# Designing a minibinder for a DUF4031 domain-containing protein

The target is a DUF4031 domain-containing protein.

Target sequence: MTVYVDSLMSRGWKMRGHSVKNCHMFTDGDISELHDMAEAIGMKRSWFQNKRVPHYDLREVRRNDAIKLGAVSVTNREAVLIWRKMK

Starting binder sequence: GEESFEEQFMKLISLLDAKAIQKLINLFKDLAEEYEEDDDEFYDKFIEKATKVISNATGKDAEDISIFLEMIIWDDPLEIMYEIILEMAQ

This is the structural model for those sequences.
């Protein structure tokens, strides 16, 4: 039961403005572990994206905080492979 | 990589001929008729079918294409992706 953070990537969808680098924070375990980590790094519960892959979007500072608290850094390829195993 | 997902997507689409672009346009229309936008099956079918079109047209590795498409749909950019495809069809 692990909380993961993938790689910082610019979204840059030009119709919506600036290039801001974010990563995804998600879990392959109990969703409460994801919410607990989010709270510990100062995220609001309302920022939770309850989508195809339930996650929070983190910028670099919060990504670093999550890693310090035990989140596992993965590549974007690894993140997709983890998600595919969960389906 | 320094390129945004949008820039990477635009580069990928720029490699397609008119036939492949039309197949992607038709795919978006067909899926929008059949599924709700937040349906996981919608995304599963999009990735499966769009991967085939793009891989066949570009010769790029299908698994690499499917992983890229999976990454970008986490942000739910489908409307913008469709608009980019339509613009590049001109």
């Amino acid at each position: 039961m692990t909380v993961y953070v993938d790689s910082l990537m610019s979204r840059g969808w030009k119709m919506r403005g600036h290039s801001v680098k974010n990563c995804h924070m998600f879990t392959d375990g109990d969703i409460s572990e994801l919410h607990d980590m989010a709270e510990a790094i100062g995220m609001k519960r309302s920022w939770f994206q309850n989508k195809r892959v339930p996650h929070y979007d983190l910028r670099e500072v919060r990504r670093n905080d999550a890693i310090k608290l035990g989140a596992v850094s993965v590549t974007n390829r690894e993140a997709v492979l983890i998600w595919r195993k969960m389906k | 990589g320094e390129e945004s997902f949008e820039e990477q997507f635009m580069k990928l689409i720029s490699l397609l001929d008119a036939k492949a672009i039309q197949k992607l346009i038709n795919l978006f229309k067909d899926l929008a008729e059949e599924y709700e936008e937040d349906d996981d099956e919608f995304y599963d079918k999009f990735i499966e079918k769009a991967t085939k079109v793009i891989s066949n047209a570009t010769g790029k590795d299908a698994e690499d294409i499917s992983i890229f498409l999976e990454m970008i749909i986490w942000d739910d950019p489908l409307e913008i992706m469709y608009e980019i495809i339509l613009e590049m069809a001109q």

All structures and binding outcomes here are computational predictions, not measurements.

## Helix 4 and its surroundings

Problem 1. For the E70L variant of the starting binder, indicate the direction of any predicted change in binding.

Solution. Downward: predicted binding deteriorates. E70, in helix 4, forms salt bridges with target R52 and R84 and a hydrogen bond with W83. Leucine touches target V80 and R84 but cannot make these polar bonds, which probably explains the loss. The starting binder remains the working design, the basis for each trial until a variant improves on it.

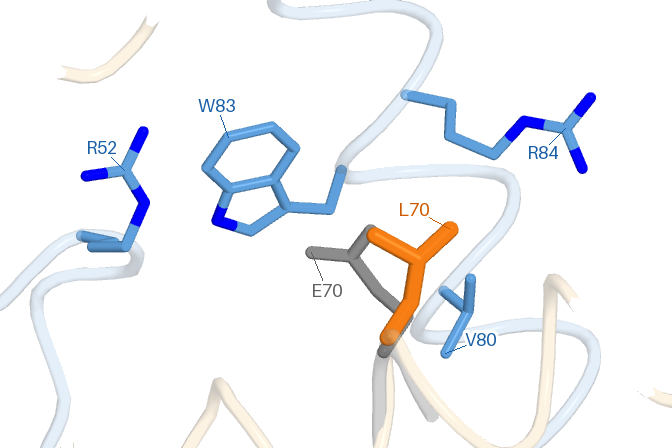
E70L beside target R52, V80, W83 and R84, with the old side chain gray, the new one orange and target residues blue. Here and below, any dashes link polar atoms that lie close in one sampled model; a bond that most other predictions lack is treated as absent in the text.

Problem 2. True or false: E3H+W74T+D75W is predicted to bind less tightly than the working design.

Solution. True, it is predicted to bind less tightly. Binder E3 only grazes the target, but W74 lies against target H24, F26 and V53, and D75 pairs with target R11. The variant cannot be placed reliably, so its contacts are unknown and no single swap takes the blame.

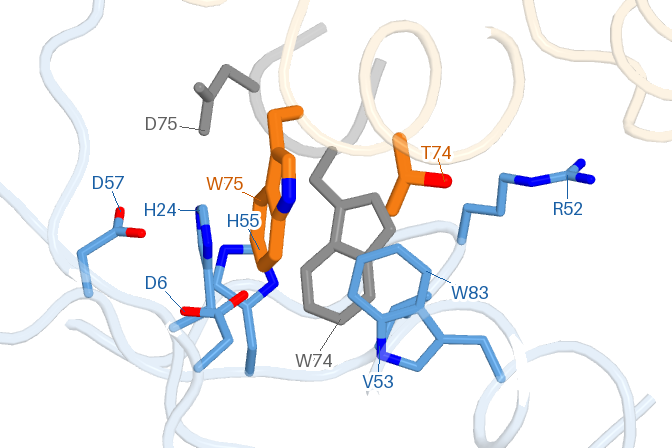
D75W and W74T with target D6, H24, R52, V53, H55, D57 and W83.

Problem 3. Relative to the working design, is F9S+D40Y+E70D modelled as a tighter or a looser binder?

Solution. Looser, by prediction. Binder F9 rests on target W13, while D40 and E70 both pair with target R52. Removing one acid and shortening the other may weaken that pairing, but the new complex is too uncertain to tell.

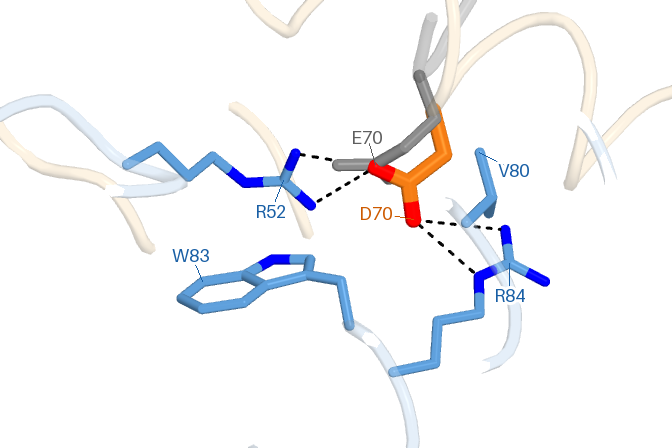
E70D with target R52, V80, W83 and R84.

Problem 4. For W74Y, indicate the direction of any predicted change in binding.

Solution. Downward: predicted binding deteriorates sharply. Tyrosine replaces the ring lying against target H24, F26 and V53, and no dependable binding arrangement emerges. An aromatic side chain alone is apparently not enough here.

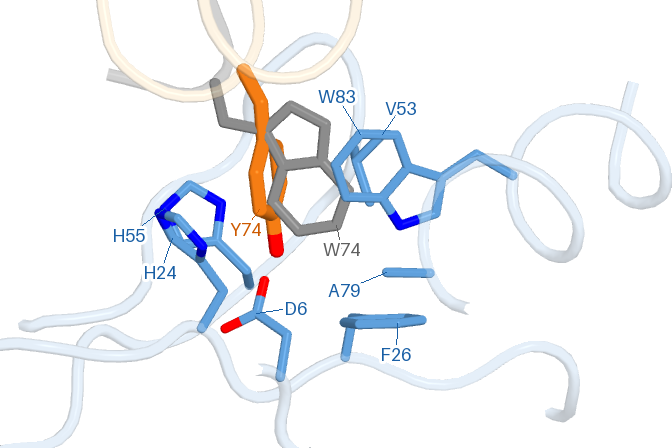
W74Y with target D6, H24, F26, V53, H55, A79 and W83.

Problem 5. True or false: W74V is predicted to bind less tightly than the working design.

Solution. False; it is predicted to bind more tightly. Valine keeps contact with target H24 and V53 and trades F26 for W83, which binder E70 stops touching. A compact, nonpolar side chain may fit this spot better than either ring. W74V joins the working design.

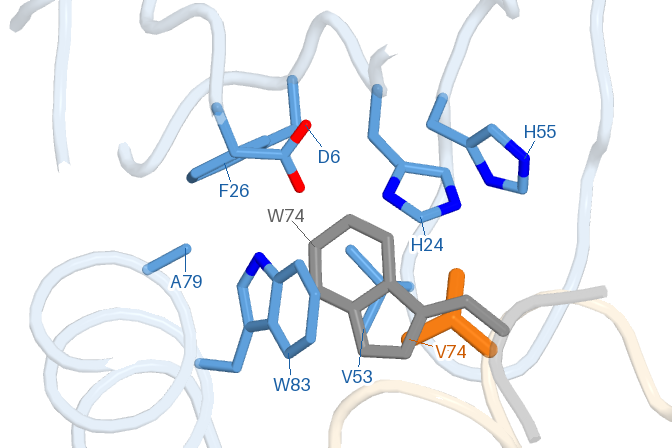
W74V with target D6, H24, F26, V53, H55, A79 and W83.

Problem 6. Relative to the working design, is E70G modelled as tighter or looser?

Solution. Much looser, by prediction. Glycine has no side chain to pair with target R52 and R84 or to cover V80, and it may also destabilize helix 4. The model cannot settle where this variant sits.

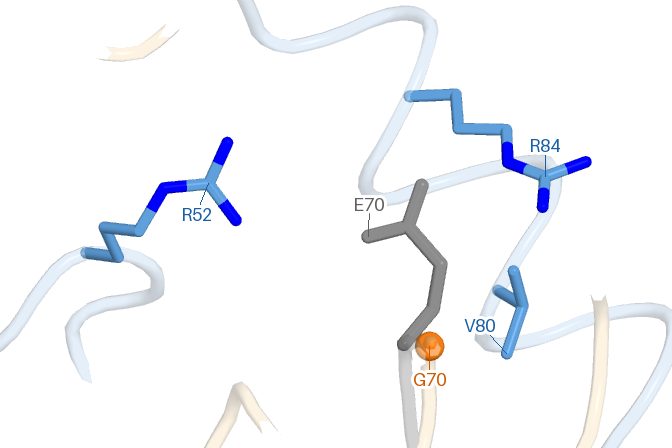
E70G with target R52, V80 and R84.

Problem 7. For I67Y, which way, if any, does predicted binding move?

Solution. Downward: predicted binding deteriorates greatly. Binder I67, in helix 4, nestles against target R77 and V80. Tyrosine may be too bulky there, though no trustworthy structure is available to check this.

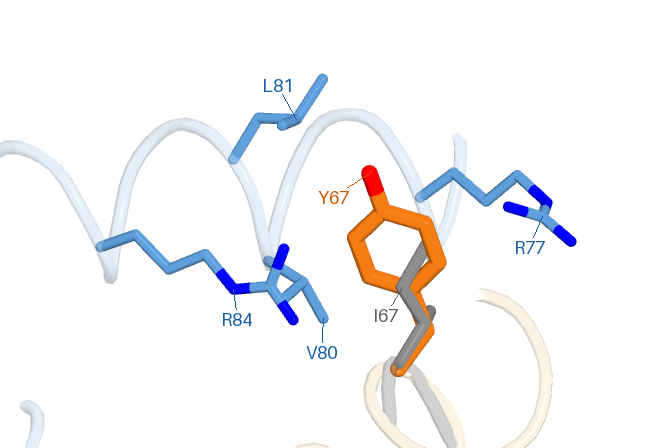
I67Y with target R77, V80, L81 and R84.

## The N-terminal end and flanking contacts

Problem 8. True or false: G1S+I72L+I80T is predicted to bind less tightly than the working design.

Solution. False; its predicted binding is tighter. Binder I72 and I80 both touch target W13, and I80 also reaches K14, yet none of the three new residues makes a lasting contact. Elsewhere, binder S4 and E6 gain hydrogen bonds to the backbone of target G12, and E7 meets target K14. The benefit may therefore be indirect, and it cannot be assigned to one swap. All three are carried forward.

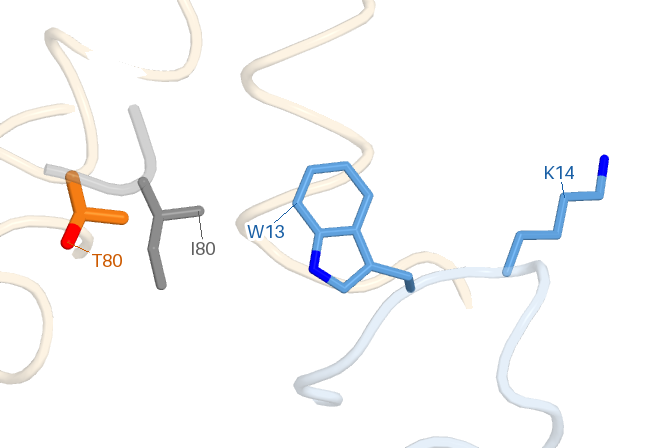
I80T with target W13 and K14.

Problem 9. Relative to the working design, is S4D+M10F+Y43Q modelled as tighter or looser?

Solution. Looser, in the prediction. Binder D4 gains a hydrogen bond to target S19 but gives up R11 and G12, and F10 loses methionine's contact with target W13. Binder Q43 adds a hydrogen bond to target R52, while D40 loses its bonds to that arginine. Together, the losses seem to outweigh the gains.

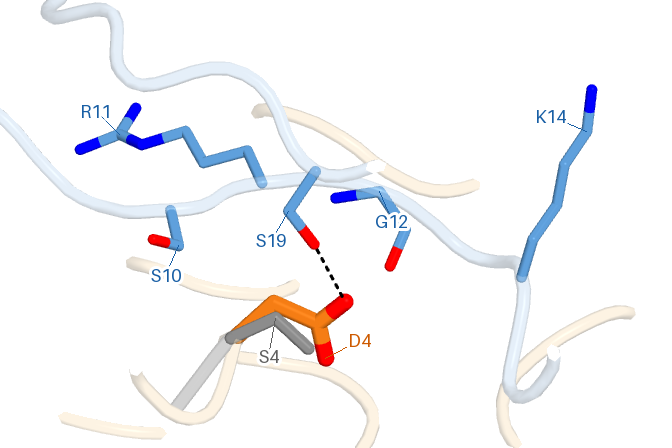
S4D with target S10, R11, G12, K14 and S19.

Problem 10. For E63A, indicate the direction of any predicted change in binding.

Solution. Downward: predicted binding weakens. Binder E63, in helix 4, forms a salt bridge with target R84, whereas alanine makes no lasting contact. Binder D75 also loses its hydrogen bond to target H55. An acid probably suits this arginine-bearing target helix.

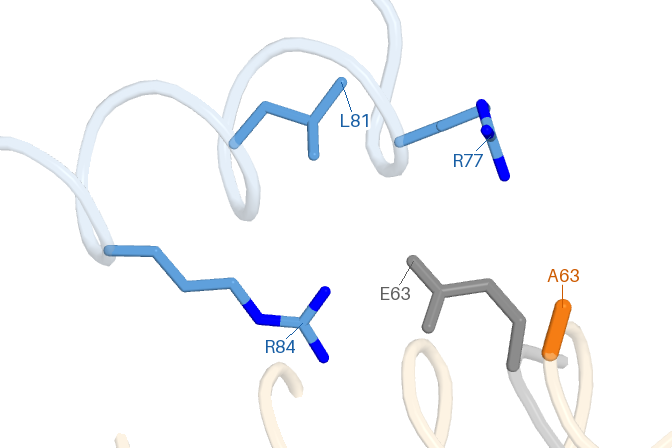
E63A with target R77, L81 and R84.

Problem 11. True or false: E2F+F5K+D75E is predicted to bind less tightly than the working design.

Solution. True, and the predicted loss is large. Binder F2 still touches target K21 but cannot form glutamate's salt bridge. Binder K5 keeps target M9 while losing R11 and the backbone hydrogen bond with S10. The longer E75 retains target R11 and H24 but loses H55. Any of these could contribute.

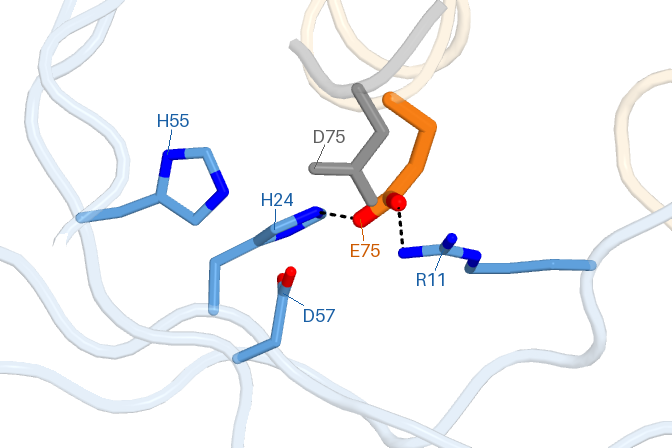
D75E with target R11, H24, H55 and D57.

## Around target H24 and R52

Problem 12. Relative to the working design, is D40A+E63A+V74R modelled as tighter or looser?

Solution. Far looser, by prediction. The swaps remove acids paired with target R52 and R84 and put a long, charged side chain where valine meets target H24, V53, H55 and W83. The variant's placement is unresolved, but a shift toward positive charge plausibly suits this basic surface poorly.

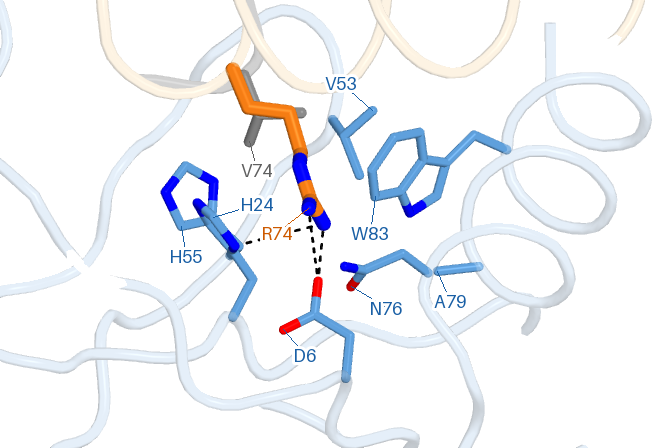
V74R with target D6, H24, V53, H55, N76, A79 and W83.

Problem 13. For E70P, which way, if any, does predicted binding move?

Solution. Downward: predicted binding deteriorates steeply. Proline still touches target V80 but loses the salt bridge to R52, and binder E63 loses its bridge to target R84. Lacking a backbone NH, proline may also distort helix 4.

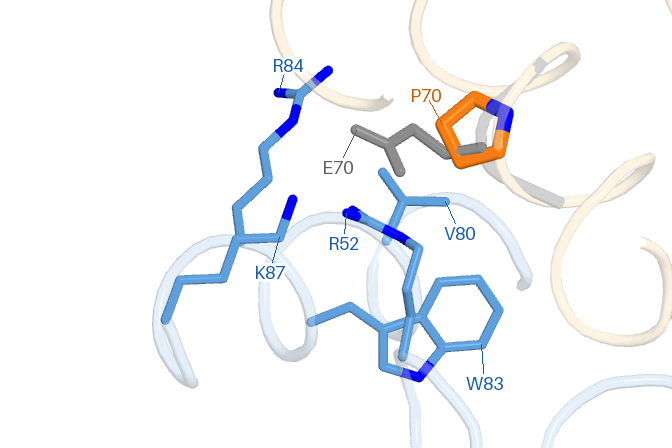
E70P with target R52, V80, W83, R84 and K87.

Problem 14. True or false: F5L+E6A+D75R is predicted to bind less tightly than the working design.

Solution. True, it is predicted to bind far less tightly. Binder R75 removes the like-charge pairing with target D57 and bridges to target D6, but sacrifices the salt bridge with R11. Binder L5 also loses target R11, and positions 4 and 6 lose their hydrogen bonds to target G12. The new bonds apparently do not compensate, although the swaps' separate effects are unknown.

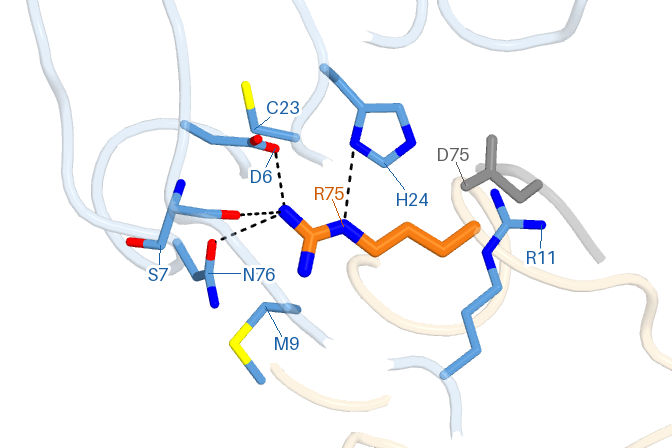
D75R with target D6, S7, M9, R11, C23, H24 and N76.

Problem 15. Relative to the working design, is V74R alone modelled as tighter or looser?

Solution. Much looser, in the prediction. Arginine gains a salt bridge with target D6 but gives up valine's contacts with target V53 and H55. Nearby, binder E70 loses its bridge to target R52, and M71 leaves target V80 and W83. Accommodating arginine seems to disturb its neighbours.

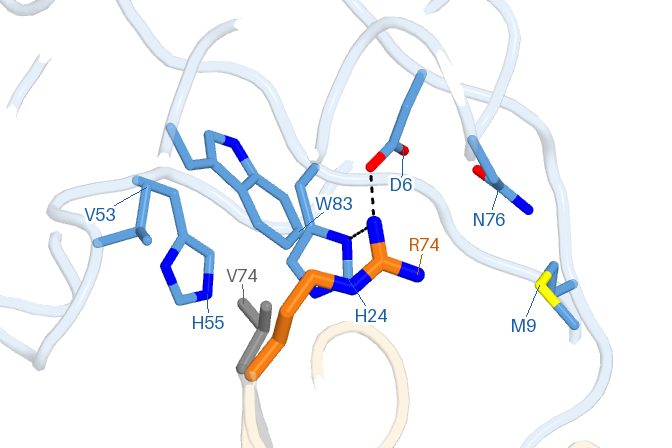
V74R with target D6, M9, H24, V53, H55, N76 and W83.

Problem 16. For F5L+I73D, indicate the direction of any predicted change in binding.

Solution. Downward: predicted binding deteriorates greatly. Binder D73 replaces isoleucine's packing against target R52 with a salt bridge. As in trial 14, L5 loses target R11, and the hydrogen bonds to target G12 disappear. That repetition casts suspicion on F5L, but the lost nonpolar contact at 73 may matter too.

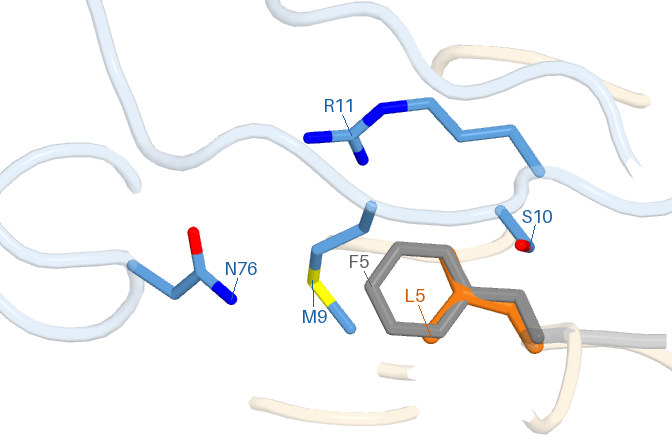
F5L with target M9, S10, R11 and N76.

## Helix 3 and the region after helix 4

Problem 17. True or false: Y43W+M81I is predicted to bind less tightly than the working design.

Solution. False; it is predicted to bind more tightly. Binder W43 lies against target R52 as tyrosine does, perhaps offering the arginine a broader ring. Position 81, in helix 5, has no lasting contact before or after. Elsewhere, binder E7 moves from target K14 to H18, and E83 pairs with target R16. Neither swap is tested alone, and both join the working design.

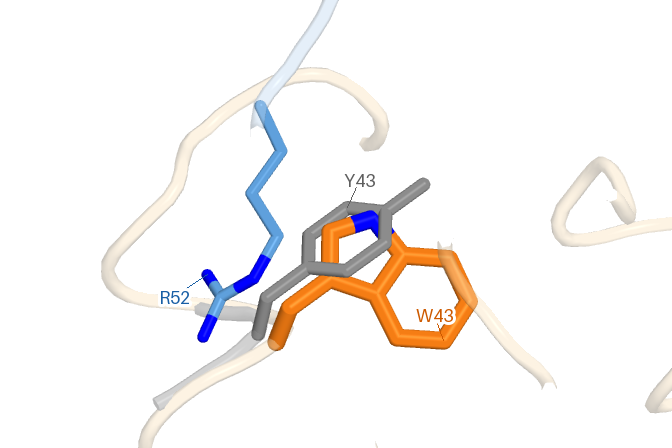
Y43W with target R52.

Problem 18. Relative to the working design, is D76H modelled as tighter or looser?

Solution. Looser, by prediction. Binder D76, in the loop after helix 4, has no persistent target partner, and histidine only brushes target R11, so local contacts explain little. The effect may be indirect, since binder S4 and E6 lose their hydrogen bonds to target G12.

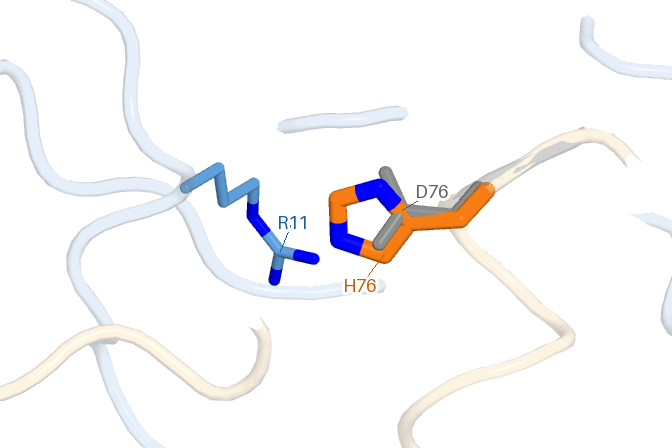
D76H with target R11.

Problem 19. For F28Y+F42Y+D76H, which way, if any, does predicted binding move?

Solution. Downward: predicted binding deteriorates sharply. Binder H76 now touches target W13, while E7 loses target H18. Positions 28 and 42, in helices 2 and 3, make no lasting target contact in either form. The drop exceeds that for D76H alone, so the added hydroxyls may disturb the binder's own packing.

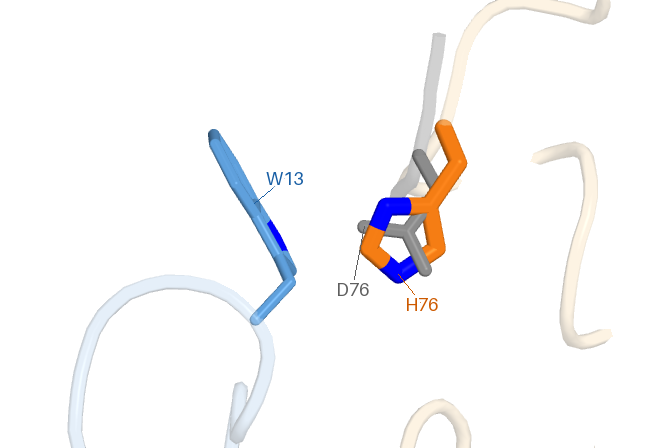
D76H with target W13.

## The whole interface

The best design carries G1S+Y43W+I72L+W74V+I80T+M81I. It is predicted to bind far better than the starting binder, and its interface is modelled with confidence.

Final sequence: SEESFEEQFMKLISLLDAKAIQKLINLFKDLAEEYEEDDDEFWDKFIEKATKVISNATGKDAEDISIFLEMLIVDDPLETIYEIILEMAQ

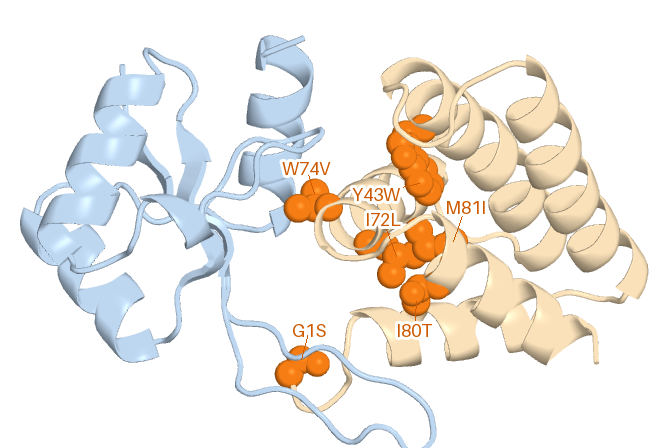
The final complex, with the target pale blue, the binder pale orange and side chains that differ from the start as orange spheres.

The predictions favor acids facing this target's arginines. Binder E70, paired with target R52, and E63, paired with target R84, have support from single swaps. Binder D40 and D44 also meet target R52, D64 meets target R77, and D75 meets target R11, though none of these four is tested alone.

Between the charges, the predictions favor modestly sized nonpolar side chains on helix 4: I67 against target R77 and V80, and V74 against target H24 and W83. Binder M71 and I73 extend that surface. Combined swaps suggest keeping an aromatic ring at 43 against target R52, phenylalanine at 5 against target M9, and hydrogen bonds from S4 and E6 to target G12.

The predictions argue against glycine, proline or leucine at binder position 70, tyrosine at 67 or 74, arginine at 74 and histidine at 76. They also disfavor gaining a salt bridge at the expense of the packing and hydrogen bonds already in place.